The target was a DUF3850 domain-containing protein from a Ruminococcus species.

Target sequence: MSDNVYYVTHELKILPKYFEDVLSGRKTFEIRIEDKAKFNVNDKLLLREFDGKKLTGRKLRAKVTYVLRDEQYCKPGYCIMAIEVISAGHKP

Starting minibinder: NRLTLEFDSEDDMLKAIEEVLKKMKKSGDDVSAMEKIKQEVLKHEGDPKKIKEIKDAFNAEQNKFLDKHSPGKSQ

Predicted starting complex, target first:
Amino acid sequence: MSDNVYYVTHELKILPKYFEDVLSGRKTFEIRIEDKAKFNVNDKLLLREFDGKKLTGRKLRAKVTYVLRDEQYCKPGYCIMAIEVISAGHKP
Amino acid sequence: NRLTLEFDSEDDMLKAIEEVLKKMKKSGDDVSAMEKIKQEVLKHEGDPKKIKEIKDAFNAEQNKFLDKHSPGKSQ
């Protein structure tokens, strides 16, 4: 059961190659800079496929299950997140 | 990048609005738009359609605040 007052969803762009890797289950993590907001365990990600010019309409929803911020392994300002795919969708 | 907050109740939304107001006051930001949003929640208590519209406005204001204080936007 969640004790959170609110639930956070981070809307992020992802290149088609990585979108496929996440969708297929080959990639179970995300590496992101925390320049706007921090990522926390139980936050949601909305990963929108972006081909470099436009959003393609494909999207993935995932849950953050673990966050690594140790500076030994992460560049300053970056985190590595374990993610669990919740659903996938397509909107034209 | 955009951040969206969701809530289980109107009371939880009011708590979140108050927490953002505290941050905005501490940073010296103009709180007038966010104060109006708080009053709109209170005015339309129990009206799900209005509350959804207000939630969207709250998220828009919070994203403006976060963008303003992002290291990539700081001078």

All structures and binding effects here were computed rather than measured, so experiments might show something different.

With N1->R + L5->K + K15->Q made in round 1, predicted binding was far poorer, and no reliable complex emerged. Binder N1 had rested against target L12, strand residue L5 against target Y6 and V8, and helix residue K15 against target V5. Putting a charged lysine on the hydrophobic patch under L5 was a plausible cause. The starting design remained the parent sequence, the best so far.

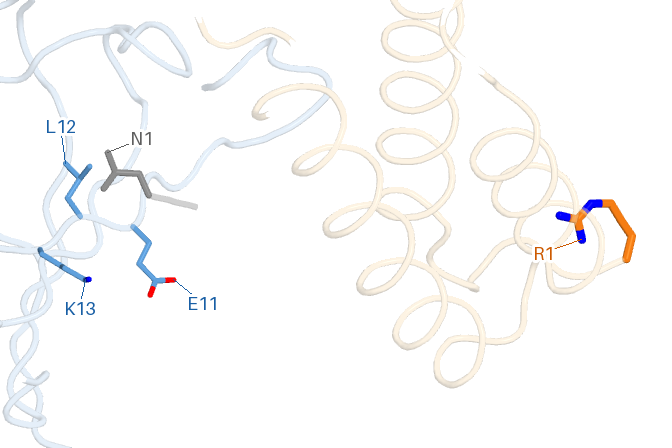
N1->R laid onto the earlier pose, with the old side chain gray, the new one orange, and target E11, L12 and K13 blue. Here and below, any dashes link polar atoms that lie close in one sampled model; the discussion ignores those that don't recur across predictions.

Upon N1->H + L3->V + D8->P in round 2, the modelled complex formed more readily. Binder H1 kept the backbone hydrogen bond to target K36, added a hydrogen bond to target H10, and nestled among target H10, L12, K36 and F39. A polar ring seemed well suited to that partly aromatic site. Binder V3 only grazed the target, while P8 traded aspartate's hydrogen bond to target Y7 for packing across V5 and Y7. All three mutations were carried forward, their separate contributions unknown.

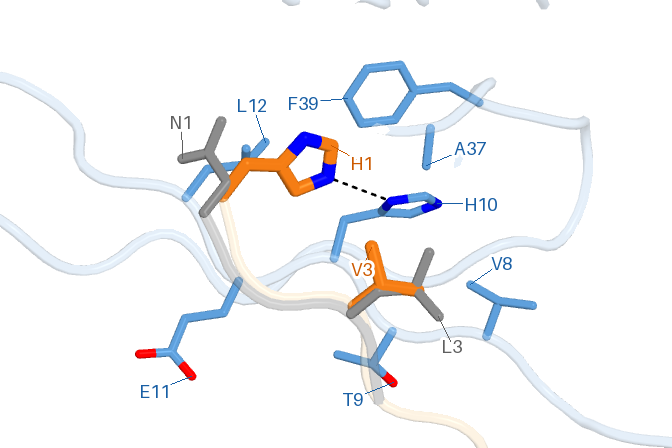
N1->H and L3->V beside target V8, H10, L12 and F39.

Carrying E6->Q + E19->Y + N63->V + L66->N, the round 3 binder was predicted to be much weaker than the parent sequence and could not be placed reliably. In the binder's third helix, N63 had hydrogen-bonded to target K36 while L66 lay against it. Valine cannot make that bond and asparagine offers less nonpolar surface, so the hold on this lysine may have suffered.

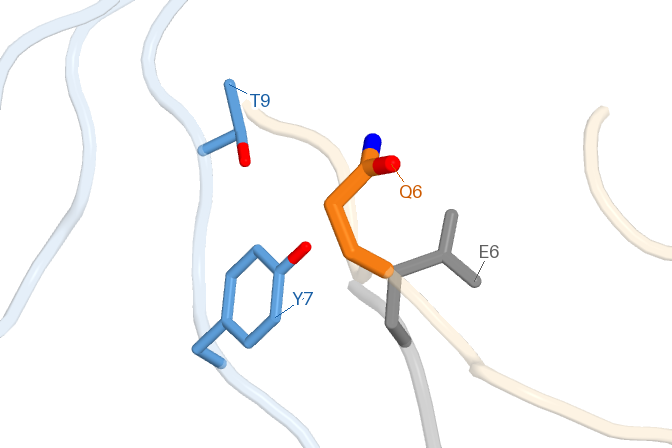
E6->Q near target Y7 and T9.

Swapping in E6->R + N63->Y + P71->E for round 4 gave a far weaker predicted binder with no dependable pose. Binder E6 had paired backbones with target Y7, and loop residue P71 had leaned on target D35. Glutamate beside that aspartate could have been repelled, and tyrosine may have been too bulky to replace binder N63 at target K36.

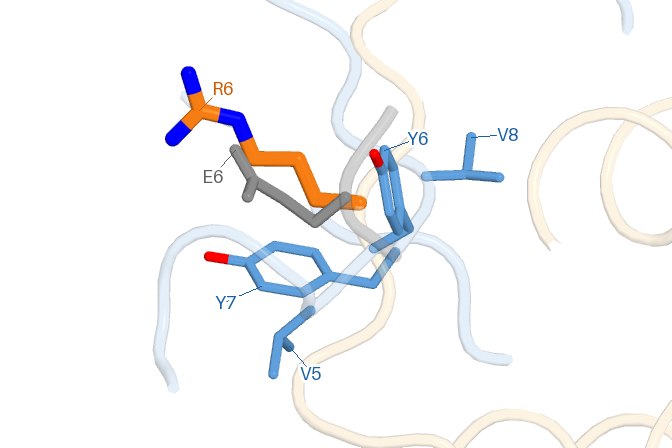
E6->R alongside target V5, Y6, Y7 and V8.

In round 5, F7->V + D67->E + G72->N in the binder was expected to lower affinity sharply, and the binding mode became uncertain. Binder F7 had packed against target Y6, D67 had formed a salt bridge with target K36, and G72 had only brushed target D35. Valine offers less surface than phenylalanine, and the longer glutamate might have misplaced the charge.

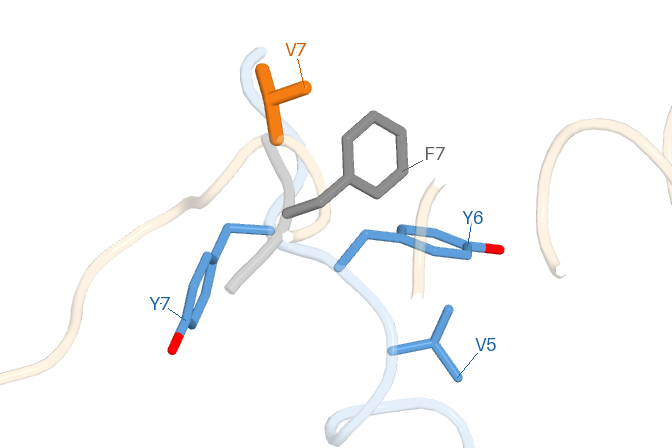
F7->V overlaid on the earlier pose, with target V5, Y6 and Y7.

Round 6 tried H1->N + R2->T + L5->W + S70->A, which was computed to bind more loosely than the parent sequence. Binder N1 retained the backbone bond to target K36 but lost histidine's packing and its bond to target H10. Binder A70 lacked the hydrogen bond serine had made to the backbone of target D35. These losses seemed the likelier causes, since binder T2 still paired with target E11 and W5 still covered target Y6 and V8.

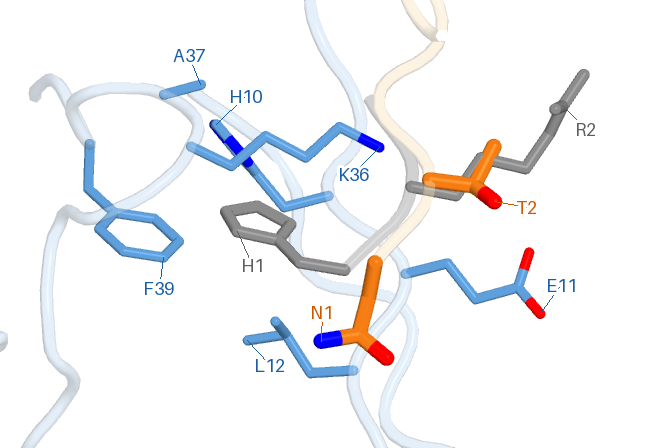
H1->N and R2->T with target H10, E11, L12, K36 and F39.

When V3->Y + T4->N + P71->L was made in round 7, predicted binding fell steeply, leaving no convincing complex. Binder V3 had sat lightly against target V8, T9, H10 and A37, where tyrosine may not have fitted. Binder T4 had paired backbones with target T9, and asparagine generally favors strands less than threonine does.

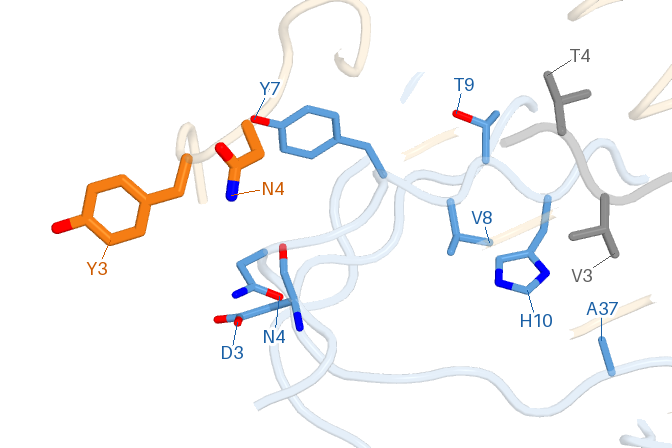
T4->N and V3->Y superimposed on the earlier pose, near target V8, T9, H10 and A37.

Upon E6->K + N63->S + D67->R + P71->L in round 8, the complex was predicted to form far less readily, and its geometry was unresolved. Binder N63 and D67 had both engaged target K36. Shortening one and reversing the charge of the other could have made the helix inhospitable to that lysine, though the residues facing target Y7 and D35 also changed.

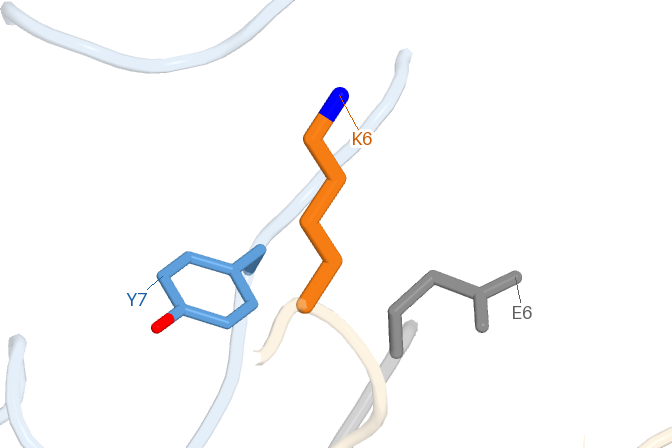
E6->K placed on the earlier pose beside target Y7.

Carrying F7->H + D12->E + A16->H, the round 9 design was a much weaker binder in the prediction, without a trustworthy pose. Binder F7 and first-helix residue A16 had both touched target Y6, while D12 lay against target V5. Surrounding the tyrosine with more polar histidines may have spoiled its packing.

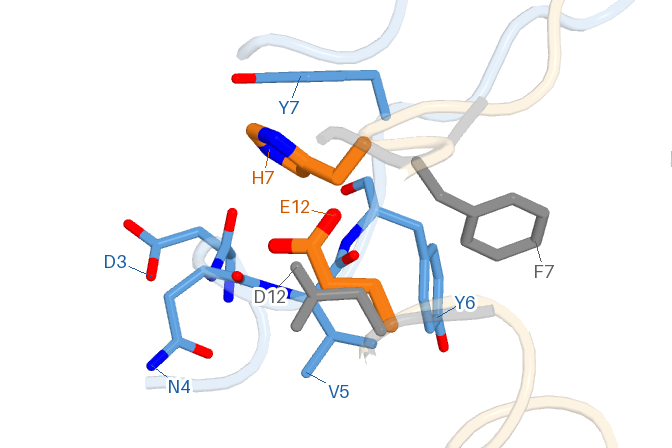
D12->E and F7->H laid over the earlier pose, with target V5, Y6 and Y7.

With T4->Q + F7->I + E19->A swapped in for round 10, the modelled binder ended up far weaker and had no clear placement. Binder E19 had hardly reached target Y6. Losing the F7 ring against that tyrosine, or the strand-friendly threonine opposite target T9, therefore looked more consequential.

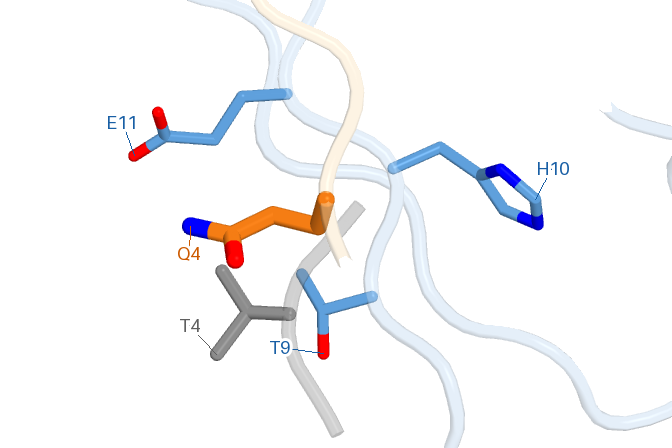
T4->Q opposite target T9, H10 and E11.

In round 11, M13->L + A16->M + S70->G was expected to reduce affinity greatly, and no credible pose was found. Binder M13 had no steady target contact, A16 had touched target Y6, and S70 had bonded to the backbone of target D35. Altered packing within the binder around position 13 was possible, but the contacts did not settle the cause.

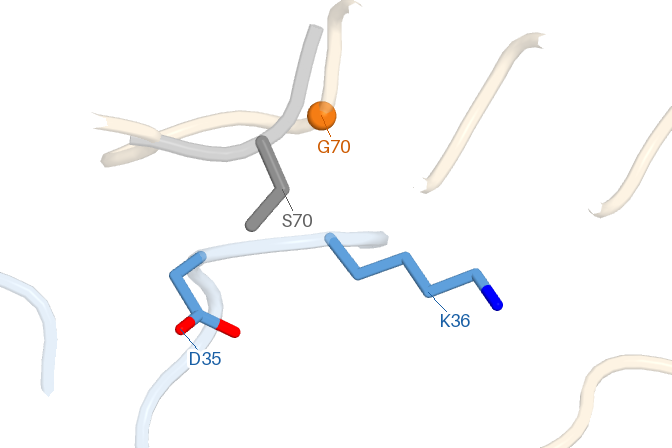
S70->G overlaid on the earlier pose, near target D35 and K36.

The round 12 variant, R2->D + L66->Q + G72->A, came out far looser in predicted binding, with its position in doubt. Binder R2 had paired with target E11 through the backbone, so aspartate may have brought like charges together. Glutamine also replaced the leucine that had offered target K36 a nonpolar surface.

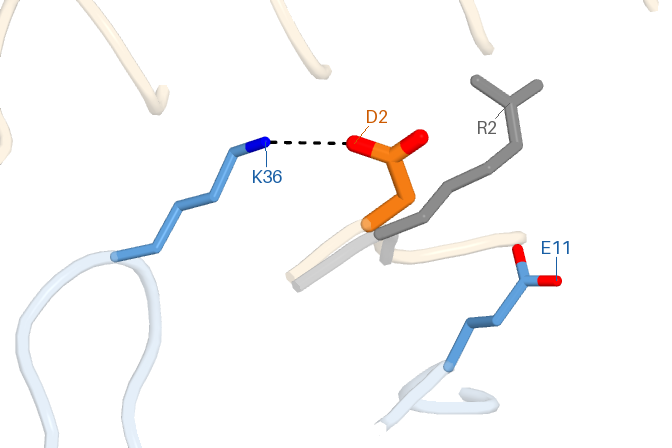
R2->D with target E11 and K36.

With E53->K made in round 13, predicted binding was comparable to that of the parent sequence. Neither side chain at this third-helix position made steady contact with the target. Elsewhere, binder E19 gained a hydrogen bond to target N4 and binder D67 packed against target K36, without evident benefit. The mutation was not kept.

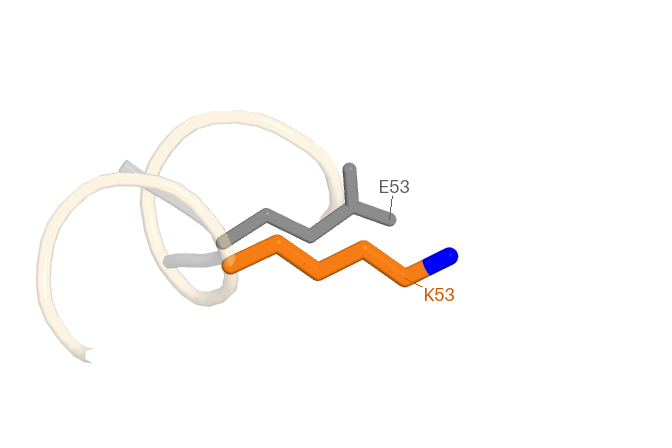
E53->K, with no target residue close enough to draw.

Upon A16->M + E19->H + G72->D + K73->A in round 14, the modelled complex formed far more readily, and this became the parent sequence. The longer, flexible binder M16 reached target M1 as well as Y6. Binder H19 also met target M1, and binder D12 gained a hydrogen bond to the backbone of target V5. Better seating of the first helix may have outweighed placing binder D72 near the like charge of target D35, while binder A73 made no steady contact. A16->M had also appeared in round 11, so the accompanying mutations evidently mattered.

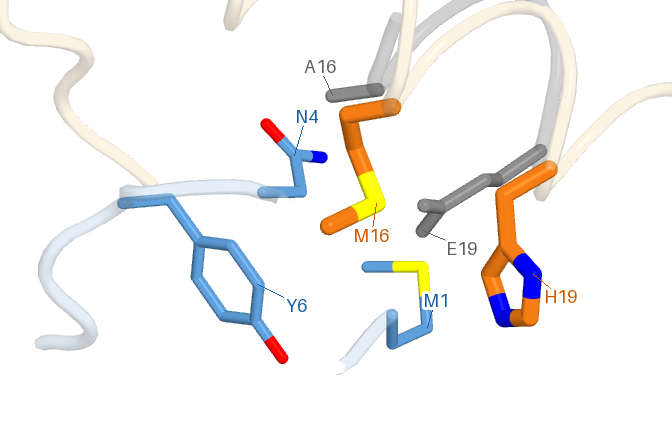
A16->M and E19->H near target M1, N4 and Y6.

Carrying E45->M, the round 15 binder was predicted to bind about as well as the parent sequence, which was retained. This loop position had no lasting target contact before or after, probably explaining why removing its charge mattered little.

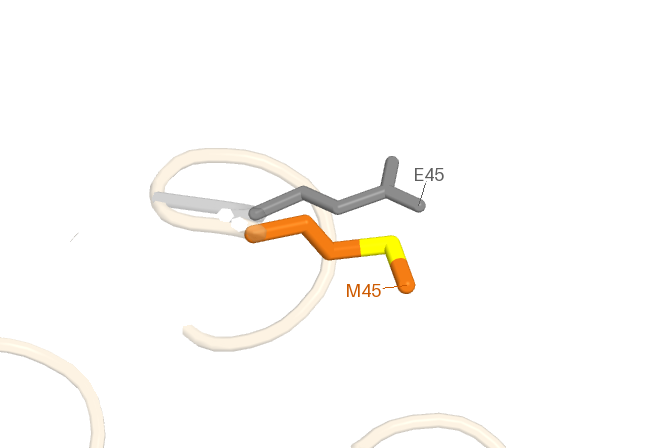
E45->M, with no target residue within drawing range.

Swapping in S70->G alone for round 16 produced a stronger predicted binder, and the mutation was kept. By then binder S70 only skimmed target D35 and K36, as did the glycine. However, binder P71 gained packing against target E34 and K36, binder D67 settled against target K36, and binder D72 no longer sat close to target D35. Glycine's backbone freedom plausibly let the loop fit better, a benefit unseen in round 11 with other mutations and an earlier parent sequence.

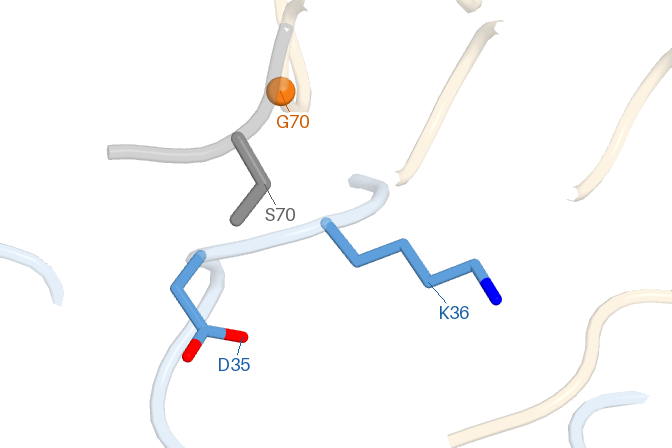
S70->G beside target D35 and K36, with the old binder laid onto the new pose.

In round 17, H1->Q + V3->L + P8->E + D12->N was expected to cut affinity severely, and the complex could not be modelled with confidence. It removed the binder's histidine ring from target H10, L12 and F39, and put a charge where proline had covered target V5 and Y7. Either could have hurt, as could altering binder D12 at the backbone of target V5.

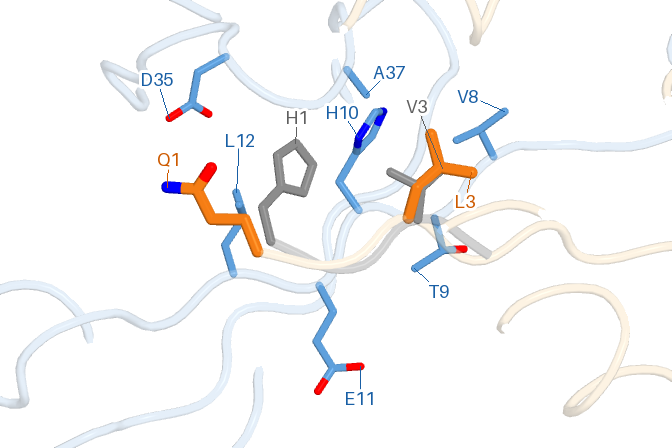
H1->Q and V3->L among target V8, H10, L12 and A37.

Round 18 tested L5->H + F7->R + L66->F + P71->D, with computed binding far looser and no settled pose. Binder L5 and F7 had given target Y6 hydrophobic neighbors, and both became polar. Aspartate in place of binder P71 risked repulsion from target E34 and D35, while phenylalanine may have crowded target K36.

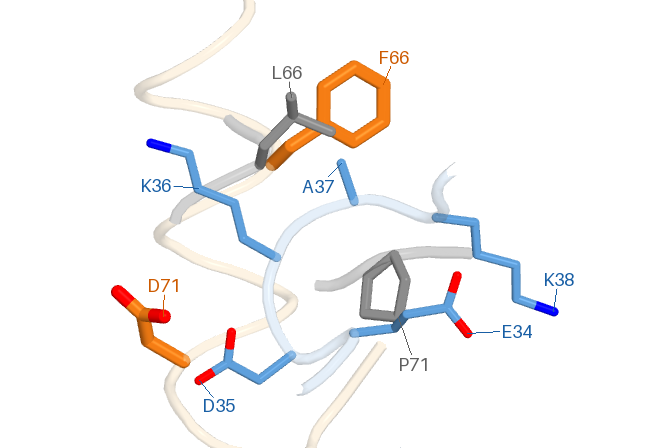
P71->D and L66->F set on the earlier pose, with target E34, D35 and K36.

When E6->Y alone was made in round 19, predicted binding was far poorer and no reliable pose remained. Binder E6 had packed against target Y7 and paired with its backbone. Tyrosine could in principle do both, so the contacts did not explain the loss. This sensitivity suggested that replacing E6 might also have contributed in rounds 3, 4 and 8.

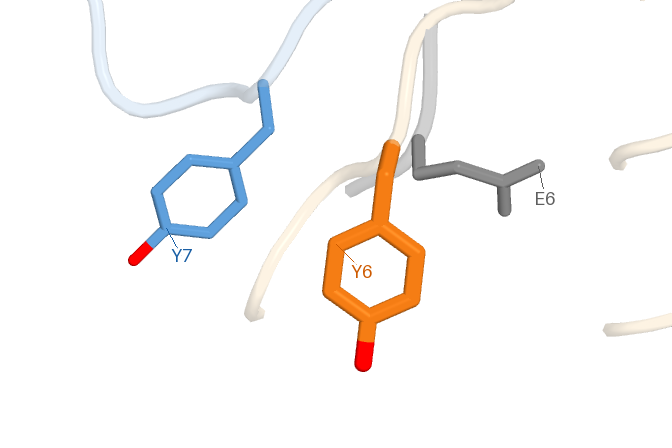
E6->Y next to target Y7.

The best design overall came from round 16. It carried N1->H + L3->V + D8->P + A16->M + E19->H + S70->G + G72->D + K73->A and was predicted to bind far better than the start, with a confidently modelled interface.

Final sequence: HRVTLEFPSEDDMLKMIEHVLKKMKKSGDDVSAMEKIKQEVLKHEGDPKKIKEIKDAFNAEQNKFLDKHGPDASQ

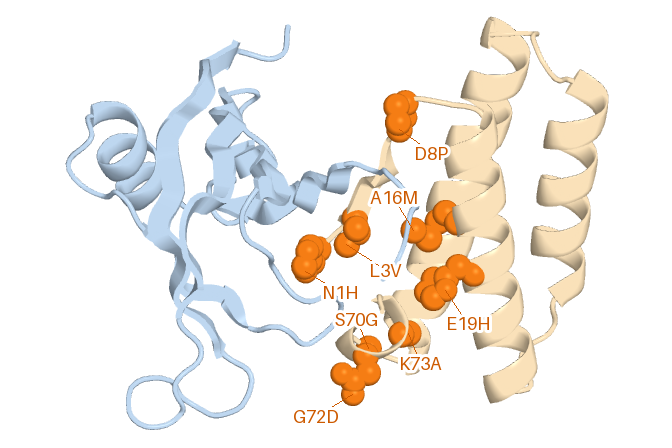
The whole final complex, with the target pale blue, the binder pale orange, and side chains that differ from the start as orange spheres.

The predictions favored a binder strand whose R2, T4 and E6 paired backbones with target E11, T9 and Y7, preceded by a histidine able to both pack and hydrogen-bond at target H10. They favored nonpolar binder residues L5, F7 and M16 around target Y6, proline at position 8 over target V5 and Y7, and a hydrogen-bonding aspartate at position 12. Target K36 was held by a polar N63, an aliphatic L66 and an acidic D67 from the binder. In the following binder loop, a flexible G70 accompanied close packing by P71, and D72 ended up in a salt bridge with target K38.

The clearest thing to avoid was tyrosine at binder position 6, and every variant lacking that glutamate fared badly. The predictions also disfavored variants with polar replacements for binder L5 or F7, a bulky residue at binder position 3, acids at positions 2 or 71, or changes to the helix residues holding target K36, although those mutations were only ever tested in combination.